How does an antibody grip a surface where charged and polar side chains lie beside small hydrophobic patches? This site, on a DUF5753 domain-containing protein from Nocardiopsaceae, spreads that mixture over helices and loops. A binder must cover nonpolar surface while finding partners for the polar groups it takes out of water.

Target sequence: MELHDPRVTYLRDLQRALADRQLGSKLAQTMHRGELTPTLCCDPYLGQAAVRVEDDQFTFLGVTTARVRVSVTRPEECVNELIRQRAGRTIST

Starting antibody Fv: VH: EVQLQQSGPVLVKPGASVKISCKASGYDFTYYFMHWVRQSNGKSLEWIGRIFPVVGMASYKHNFKDKASLTVDKSSSTAYMELHSLTSEDSAVYYCARASFDYWGQGTTLTVSS VL: QAVVTQESALTTSPGETVTLTCRSSTGAGAGGQSANWVQEKPDHLFTGLIAGNTKLVPGVPARFSGSLIGDKAALTITGAQTEDEAIYFCALFHDNLNVFGGGTKLTVL

Predicted complex (target, then binder):
Amino acid sequence: MELHDPRVTYLRDLQRALADRQLGSKLAQTMHRGELTPTLCCDPYLGQAAVRVEDDQFTFLGVTTARVRVSVTRPEECVNELIRQRAGRTIST
Amino acid sequence: EVQLQQSGPVLVKPGASVKISCKASGYDFTYYFMHWVRQSNGKSLEWIGRIFPVVGMASYKHNFKDKASLTVDKSSSTAYMELHSLTSEDSAVYYCARASFDYWGQGTTLTVSS
Amino acid sequence: QAVVTQESALTTSPGETVTLTCRSSTGAGAGGQSANWVQEKPDHLFTGLIAGNTKLVPGVPARFSGSLIGDKAALTITGAQTEDEAIYFCALFHDNLNVFGGGTKLTVL
């Protein structure tokens, strides 16, 4: 019996939203802060961004190395943010 | 509303190159792939390739890798396909289509005639 | 290289439910789950119907629906109308490539 991990379910939702936009990704286990962590590895069109789930948020590093967070209930918003960060559109803040 | 407006029909001789345009409006051009597809007299559709305007990265079906070159001009929200070394077998109607093929241009007829 | 197979022709009647299918010849389990459905009407009028297997394109009538069964994609028209007479293409996205099926000519009599 496979263990159910809600982070895997959320990352599969994101993977479907990416695929709707023809953006590829692979779900893998990667080492993050000393633990194997479910990670959605995006393709080169998104600069191979690595997306994880923390506290019911999709998280990934943005252009300025700041962490970007989007609710797991809004995978389409996360896709748009991945694209925005890839564009290098830095808003002076 | 999303609109894709293509350049007009083209008649050329074999060996020529042509550049077909696709001007997008009604959405953020940089956020969505633009595809190029052709339909020849057999009614079949052939996917040529796609470009992601945000980064200008393109990919092609293998048999079109040396035939087509895809570019974008983000400032005018326009995608371009240049077709090289044309033969009569390249005569077809060429379409641009957004992302998941949800919106299509009206088509550009290319006739290659000796 | 992958071949995407569709029924060449189907006939239905107004008010009937009809299902068109789309399948990859390579059994492309990885990535072969993303199907897009497109309608072609005279003269070369292409309209997107279904995006990402199931998402109805805005403005498309609700009688159209998309589904995925294993490595097959399906387009269902519930209560076909005479105006649905058209050619229907699927495109399967797999391994960073899109491959179009040969199209299904739907006749509504």

All structures and binding effects here come from computation, not experiment. H: and L: mark the binder's heavy and light chains, and unprefixed residues are the target's. Numbering is sequential along each chain. Each design modifies the baseline, the best design so far.

## Design 1

What do H:p.Tyr32Lys in CDR-H1 and L:p.Asn98Asp in CDR-L3 do?

Prediction: They are expected to hurt. H:Tyr32 rests against Arg21, whereas lysine finds no lasting contact, perhaps because like charges repel. The hydrogen bond from H:Tyr31's backbone to Arg21 also goes, though L:Asp98 keeps the bond to Gln22. The start remains the baseline.

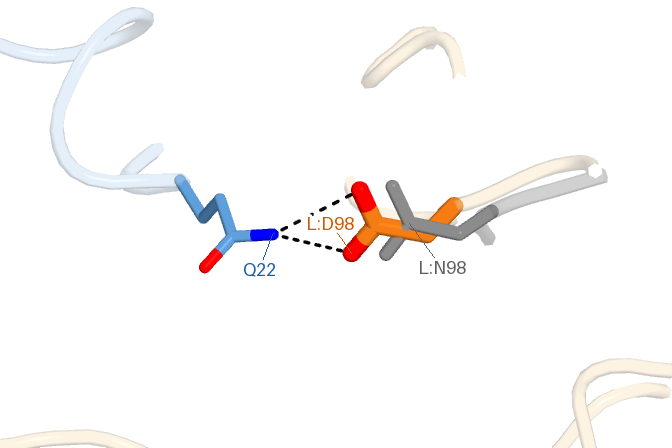
L:p.Asn98Asp beside Gln22, with the old side chain gray, the new one orange and the target blue. Each close-up shows one of several predicted models, with close polar atoms joined by dashes; the text goes by what most predictions agree on, which may be fewer bonds.

## Design 2

How does L:p.Gly52Lys in CDR-L2 fare with L:p.Phe93Asn in CDR-L3?

Prediction: The pair is expected to hurt and is dropped. Lysine reaches Asp20, which glycine only grazes, but asparagine gives up the ring's packing against Gln22. L:Asn98 also loses its hydrogen bond to that glutamine.

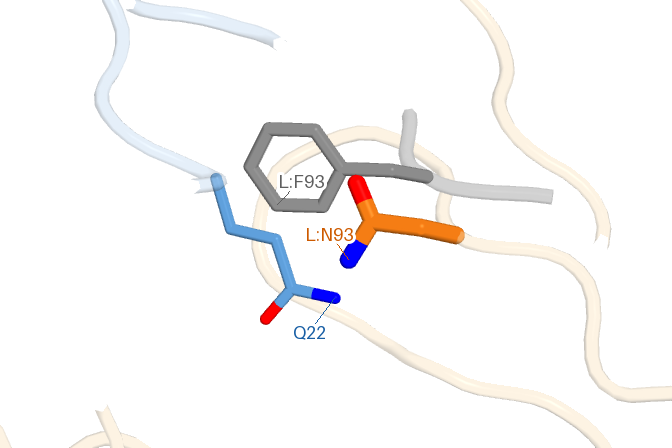
L:p.Phe93Asn beside Gln22.

## Design 3

What about H:p.Arg50Gln in CDR-H2 with H:p.Ser100Asn in CDR-H3?

Prediction: This is expected to hurt badly. In the baseline, H:Arg50 hydrogen-bonds to Gln22's backbone and side chain, and H:Ser100 to Asp20's backbone. The variant cannot be placed reliably, so its contacts are unknown. Glutamine may be too short to replace arginine.

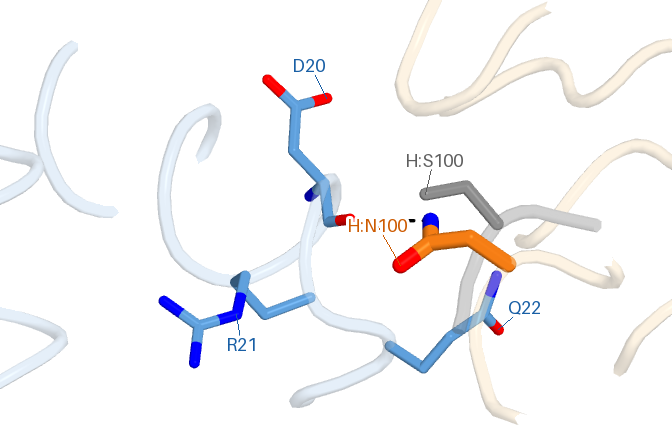
H:p.Ser100Asn with Asp20, Arg21 and Gln22.

## Design 4

What follows from H:p.Phe52Ile in CDR-H2?

Prediction: It is expected to hurt. Phenylalanine spans Leu23, Tyr45 and Ile83, while isoleucine meets only Tyr45. Both are hydrophobic, so the ring's breadth probably matters.

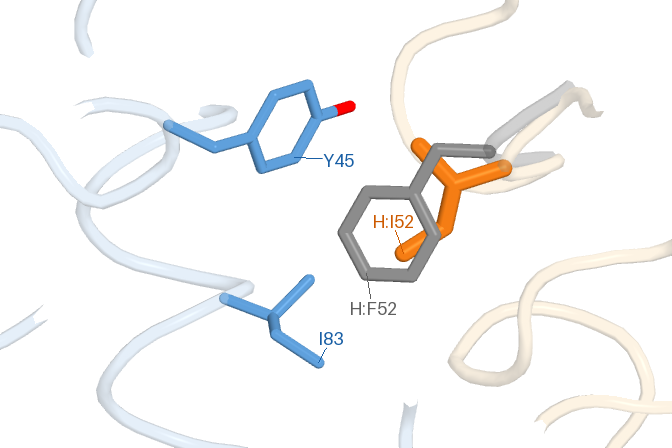
H:p.Phe52Ile near Tyr45 and Ile83, with the old binder overlaid on the new pose.

## Design 5

What happens with H:p.Val54Leu in CDR-H2 and L:p.Gly31Ala in CDR-L1?

Prediction: They are expected to help greatly, and both enter the baseline. Leucine keeps valine's contact with Ala87 and trades Ile83 for Arg86. Where glycine has no stable contact, L:Ala31 nestles against Arg12, Gln15 and Arg16 and forms a backbone-to-backbone hydrogen bond with Arg16. Its methyl group may both add surface and steady the loop, but neither mutation is tested alone.

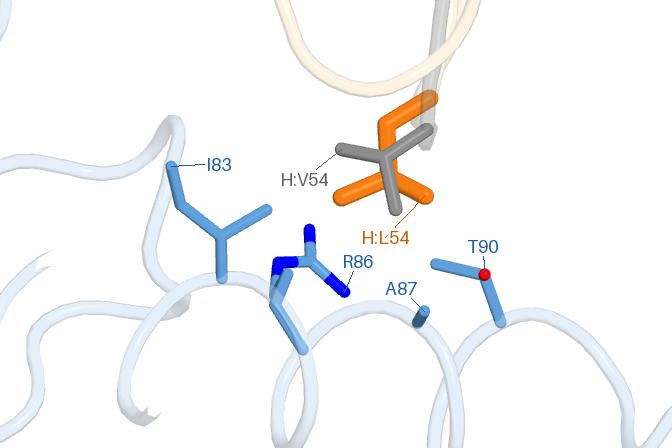
H:p.Val54Leu with Ile83, Arg86, Ala87 and Thr90.

## Design 6

How does L:p.Gly32His in CDR-L1 compare?

Prediction: Histidine is expected to hurt. Glycine skims Gln15 and Ala19, and histidine only Gln15. Next door, L:Ala31 loses Arg12, Gln15 and its backbone bond to Arg16, suggesting that the added bulk displaces the loop.

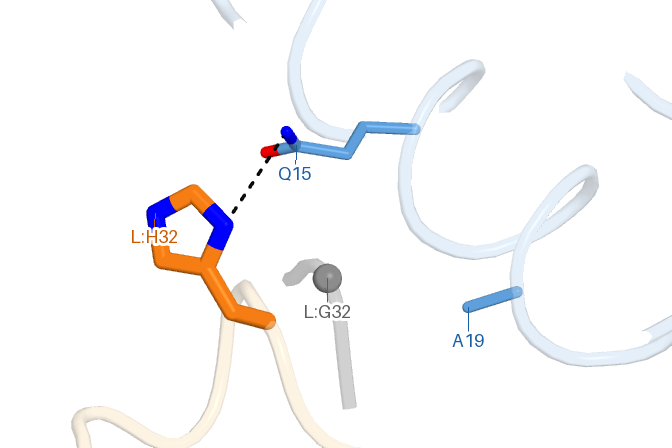
L:p.Gly32His near Gln15 and Ala19.

## Design 7

What comes of H:p.Phe33Leu in CDR-H1 with L:p.Gly32Asn in CDR-L1?

Prediction: Together they are expected to hurt. Leucine retains Gln22, Leu23 and Tyr45, and asparagine settles against Gln15. H:Arg50 gains contact with Tyr45 and L:Asn96 bonds to Gly24's backbone. However, H:Arg50 loses its bond to Gln22's side chain, and L:Lys55 its salt bridge with Glu76, which may outweigh the gains.

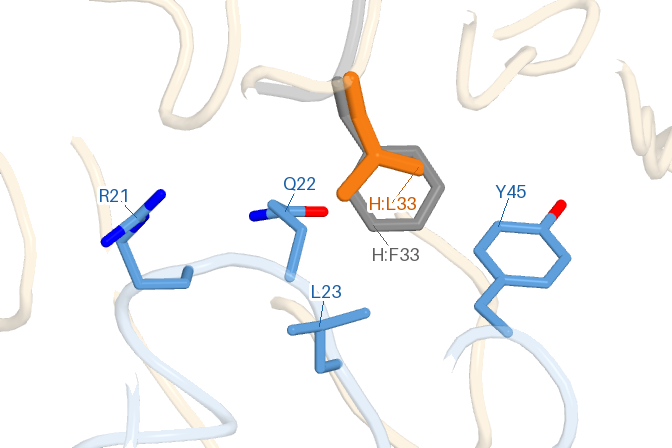
H:p.Phe33Leu with Arg21, Gln22, Leu23 and Tyr45.

## Design 8

What if L:p.Asn53Tyr in CDR-L2 accompanies L:p.Phe93Asn?

Prediction: This is expected to hurt severely. Tyrosine exchanges a glancing contact with Asp20 for packing against Arg16. L:Phe93 covers Ala19, Gln22 and Leu23 in this baseline, but asparagine keeps only Gln22. CDR-L1 also loses contact with Gln15 and hydrogen bonds to Arg16 and Asp20.

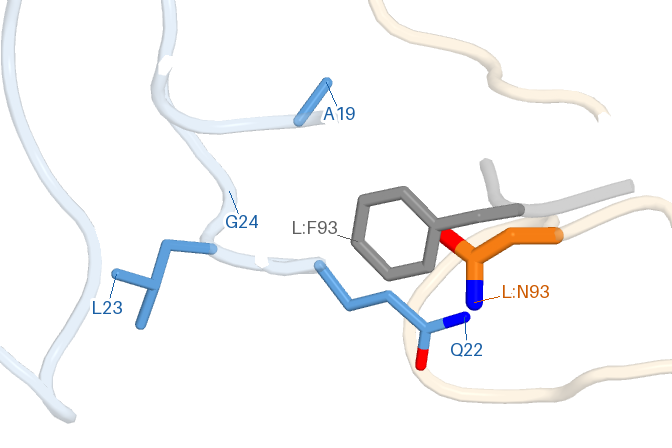
L:p.Phe93Asn with Ala19, Gln22, Leu23 and Gly24.

## Design 9

What does H:p.Val55Asn do in CDR-H2?

Prediction: The mutation is expected to hurt. Valine's packing against Arg86 gives way to a hydrogen bond with Tyr45's backbone. That bond may not repay the lost packing and the cost of stripping water from an amide.

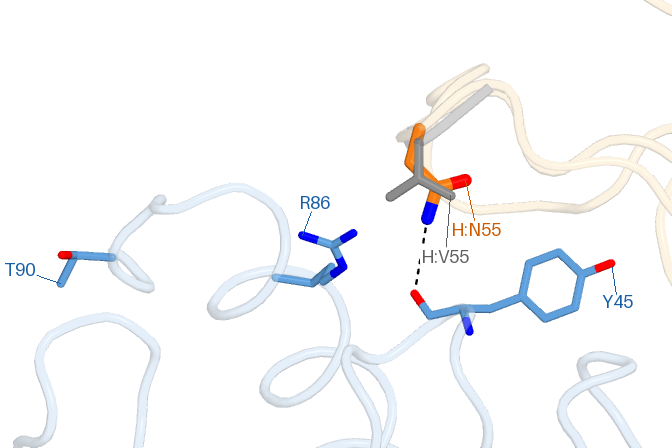
H:p.Val55Asn near Tyr45, Arg86 and Thr90.

## Design 10

How do H:p.Arg50Ser and L:p.Phe93Val fare together?

Prediction: They are expected to hurt greatly. Both shorten side chains that hold Gln22, one by hydrogen bonds and one by packing. No dependable model of the complex emerges, so a loosened hold on Gln22 is only an inference.

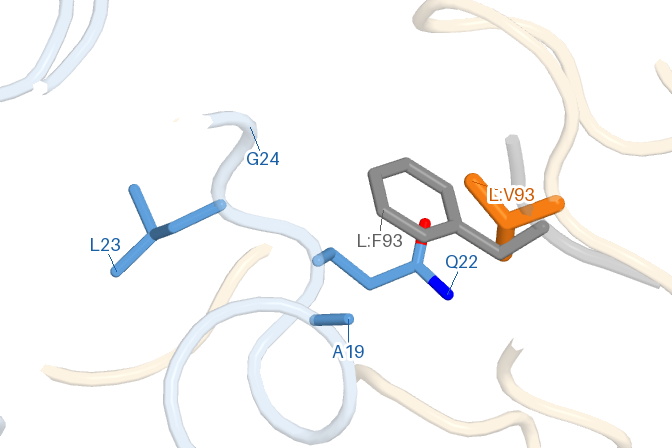
L:p.Phe93Val overlaid on the earlier design's pose, with Ala19, Gln22, Leu23 and Gly24.

## Design 11

What about L:p.Phe93Leu alone?

Prediction: Leucine is expected to hurt badly. It keeps Gln22 but loses Ala19 and Leu23. Elsewhere, contacts with Arg12, Arg21 and Arg86 are lost, while H:Tyr31 meets Asn80 and H:His35 bonds to Gln22. This single mutation suggests that hydrophobicity cannot substitute for the ring's size and shape.

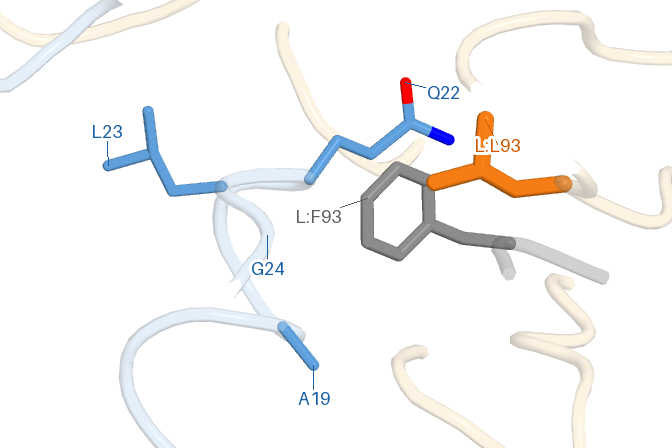
L:p.Phe93Leu with Ala19, Gln22, Leu23 and Gly24.

## Design 12

What results from H:p.Ser59Gly in CDR-H2 and L:p.Gly52Leu in CDR-L2?

Prediction: The combination is expected to hurt severely. Glycine lacks the hydroxyl that bonds to Tyr45. The binder adopts a different pose, with L:Leu52 against Leu23 and Tyr45 instead of near Asp20, so these contacts are not simple additions to the old interface.

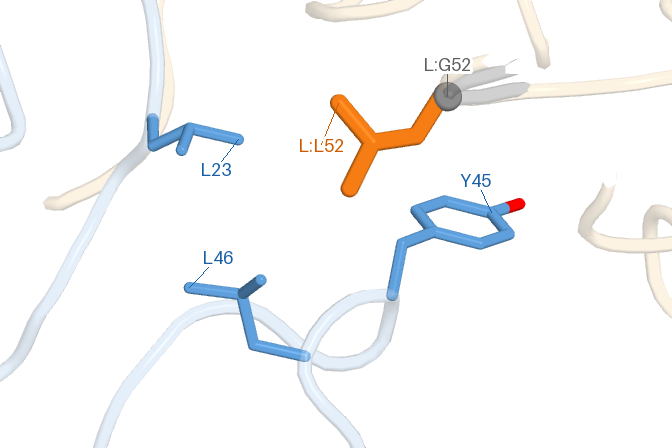
L:p.Gly52Leu near Leu23, Tyr45 and Leu46, with the old binder overlaid on the new pose.

## Design 13

What is the effect of H:p.Phe101Gln in CDR-H3?

Prediction: It is expected to hurt greatly. Either residue only brushes Gln22, so direct contacts do not explain this. H:Tyr31 and H:Ser59 lose their hydrogen bonds, and H:His35 switches from packing against Gln22 to bonding with it. The ring may support the binding surface from within.

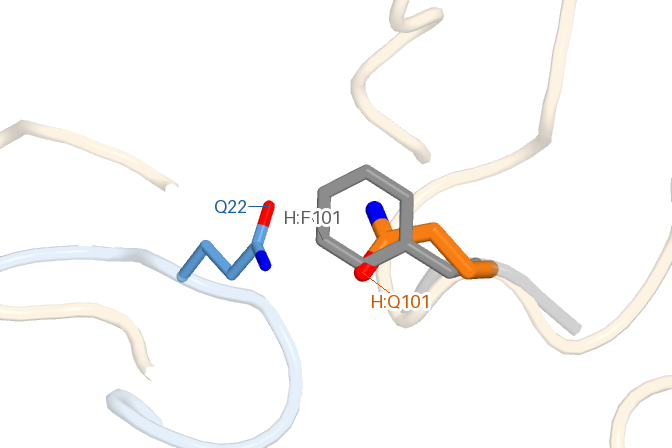
H:p.Phe101Gln beside Gln22.

## Design 14

What if H:p.Ser59Arg accompanies L:p.Gly52Leu?

Prediction: These mutations are expected to hurt. Arginine loses serine's bond to Tyr45 and finds no steady partner. The pose again changes, bringing L:Leu52 onto Leu23 and Tyr45. Both repositioned designs add this leucine and remove H:Ser59, so either could be responsible.

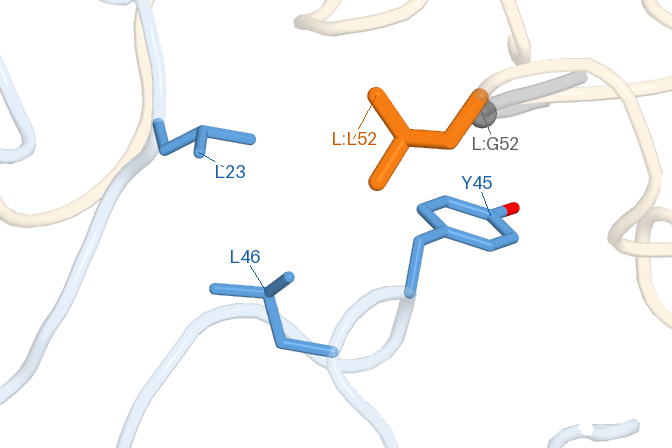
L:p.Gly52Leu with Leu23, Tyr45 and Leu46, the old binder superimposed on the new pose.

## Design 15

How does H:p.Leu54Gln in CDR-H2 fare with L:p.Ser34Thr in CDR-L1?

Prediction: The pair is expected to hurt. Glutamine keeps Ala87 and leaves Arg86 for Ile83, bonding to its backbone. Threonine loses serine's hydrogen bond to Asp20 and most of its contact with Ala19, perhaps because branching fits poorly. H:Tyr31 and H:Ser59 also lose their hydrogen bonds, and H:His35 its packing against Gln22.

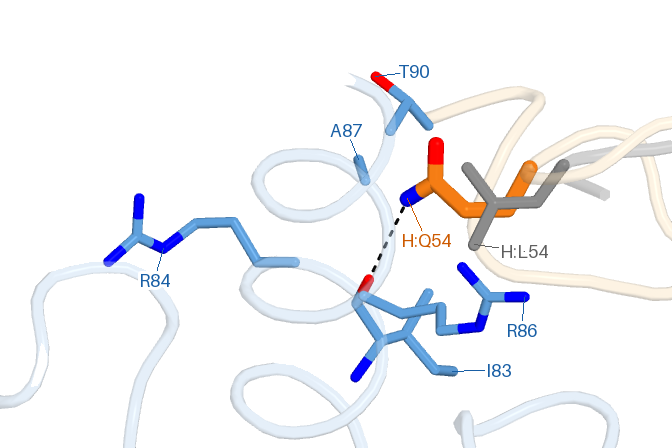
H:p.Leu54Gln with Ile83, Arg84, Arg86, Ala87 and Thr90.

## Design 16

What do H:p.Tyr31Ile in CDR-H1 and L:p.Ala30Asp in CDR-L1 do?

Prediction: They are expected to help, and both join the baseline. Isoleucine preserves tyrosine's packing against Ile83 and its backbone bond to Arg21. Alanine has no lasting contact, while aspartate grazes Arg16 and may benefit from its positive charge. L:Asn96 gains a bond to Gly24's backbone. These modest shifts do not reveal which mutation matters.

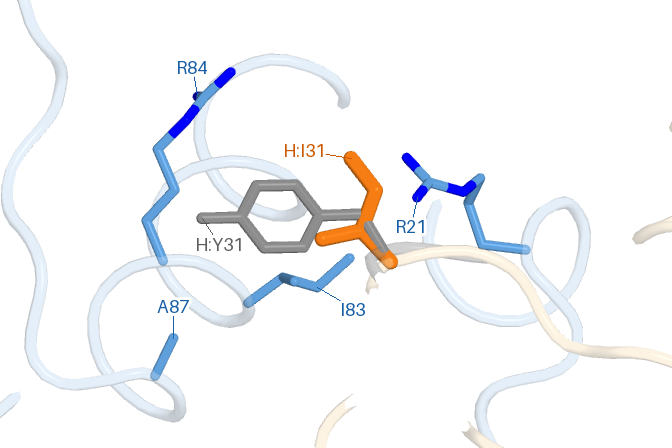
H:p.Tyr31Ile with Arg21, Ile83, Arg84 and Ala87.

## Design 17

What follows from H:p.Ala99Asp in CDR-H3?

Prediction: Aspartate is expected to help and is kept. Alanine scarcely reaches Gln22, whereas aspartate lies against Arg21 and forms a salt bridge with it. With only one mutation made, this charge pairing is the likely reason.

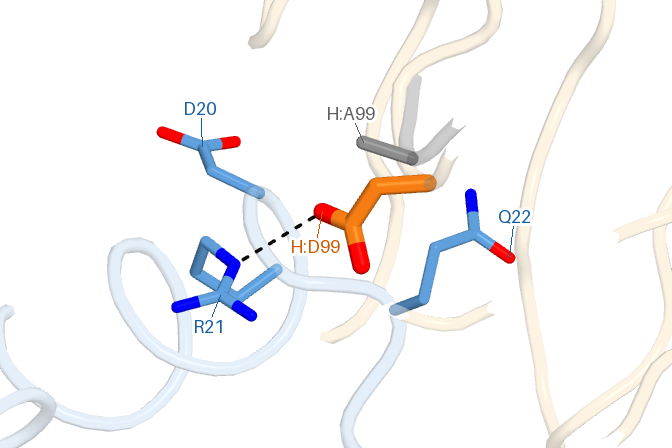
H:p.Ala99Asp with Asp20, Arg21 and Gln22.

## What does this target want?

The best design carries H:p.Tyr31Ile, H:p.Val54Leu, H:p.Ala99Asp, L:p.Ala30Asp and L:p.Gly31Ala. It is predicted to bind far better than the start, with a confidently modelled interface.

Final sequence: VH: EVQLQQSGPVLVKPGASVKISCKASGYDFTIYFMHWVRQSNGKSLEWIGRIFPLVGMASYKHNFKDKASLTVDKSSSTAYMELHSLTSEDSAVYYCARDSFDYWGQGTTLTVSS VL: QAVVTQESALTTSPGETVTLTCRSSTGAGDAGQSANWVQEKPDHLFTGLIAGNTKLVPGVPARFSGSLIGDKAALTITGAQTEDEAIYFCALFHDNLNVFGGGTKLTVL

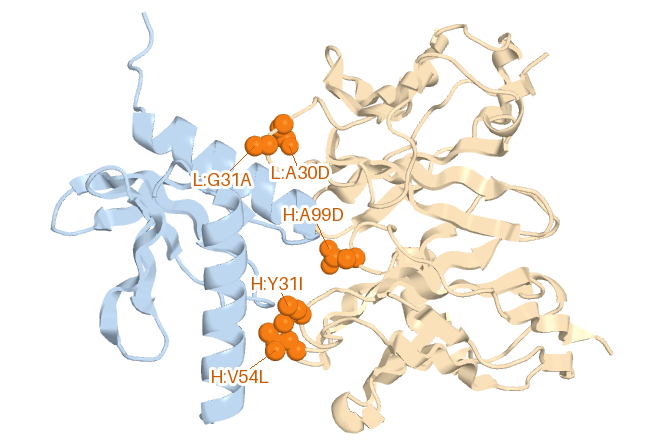
The final complex, with the target pale blue, the binder pale orange and side chains that differ from the start as orange spheres.

The predictions favor enclosing Gln22, with hydrogen bonds from H:Arg50 and L:Asn98 and rings at H:Phe33, H:His35 and especially L:Phe93. Around Tyr45, they favor aromatic H:Phe52, accompanied by H:Met57 and the hydroxyl of H:Ser59. Arg21 is best served by acidic H:Asp99 alongside H:Tyr32.

On the helix from Ile83 to Ala87, the favored design uses hydrophobic H:Ile31, H:Leu54 and H:Val55. Along Arg12 to Asp20, it uses small residues: L:Ala31, L:Gly32 and L:Ser34.

The predictions argue against replacing the rings of L:Phe93, H:Phe52 or H:Phe101, enlarging L:Gly32, or trading H:Val55's packing for a hydrogen bond. Shortening H:Arg50 and enlarging L:Gly52 also look unfavorable, though both are tested only alongside other mutations.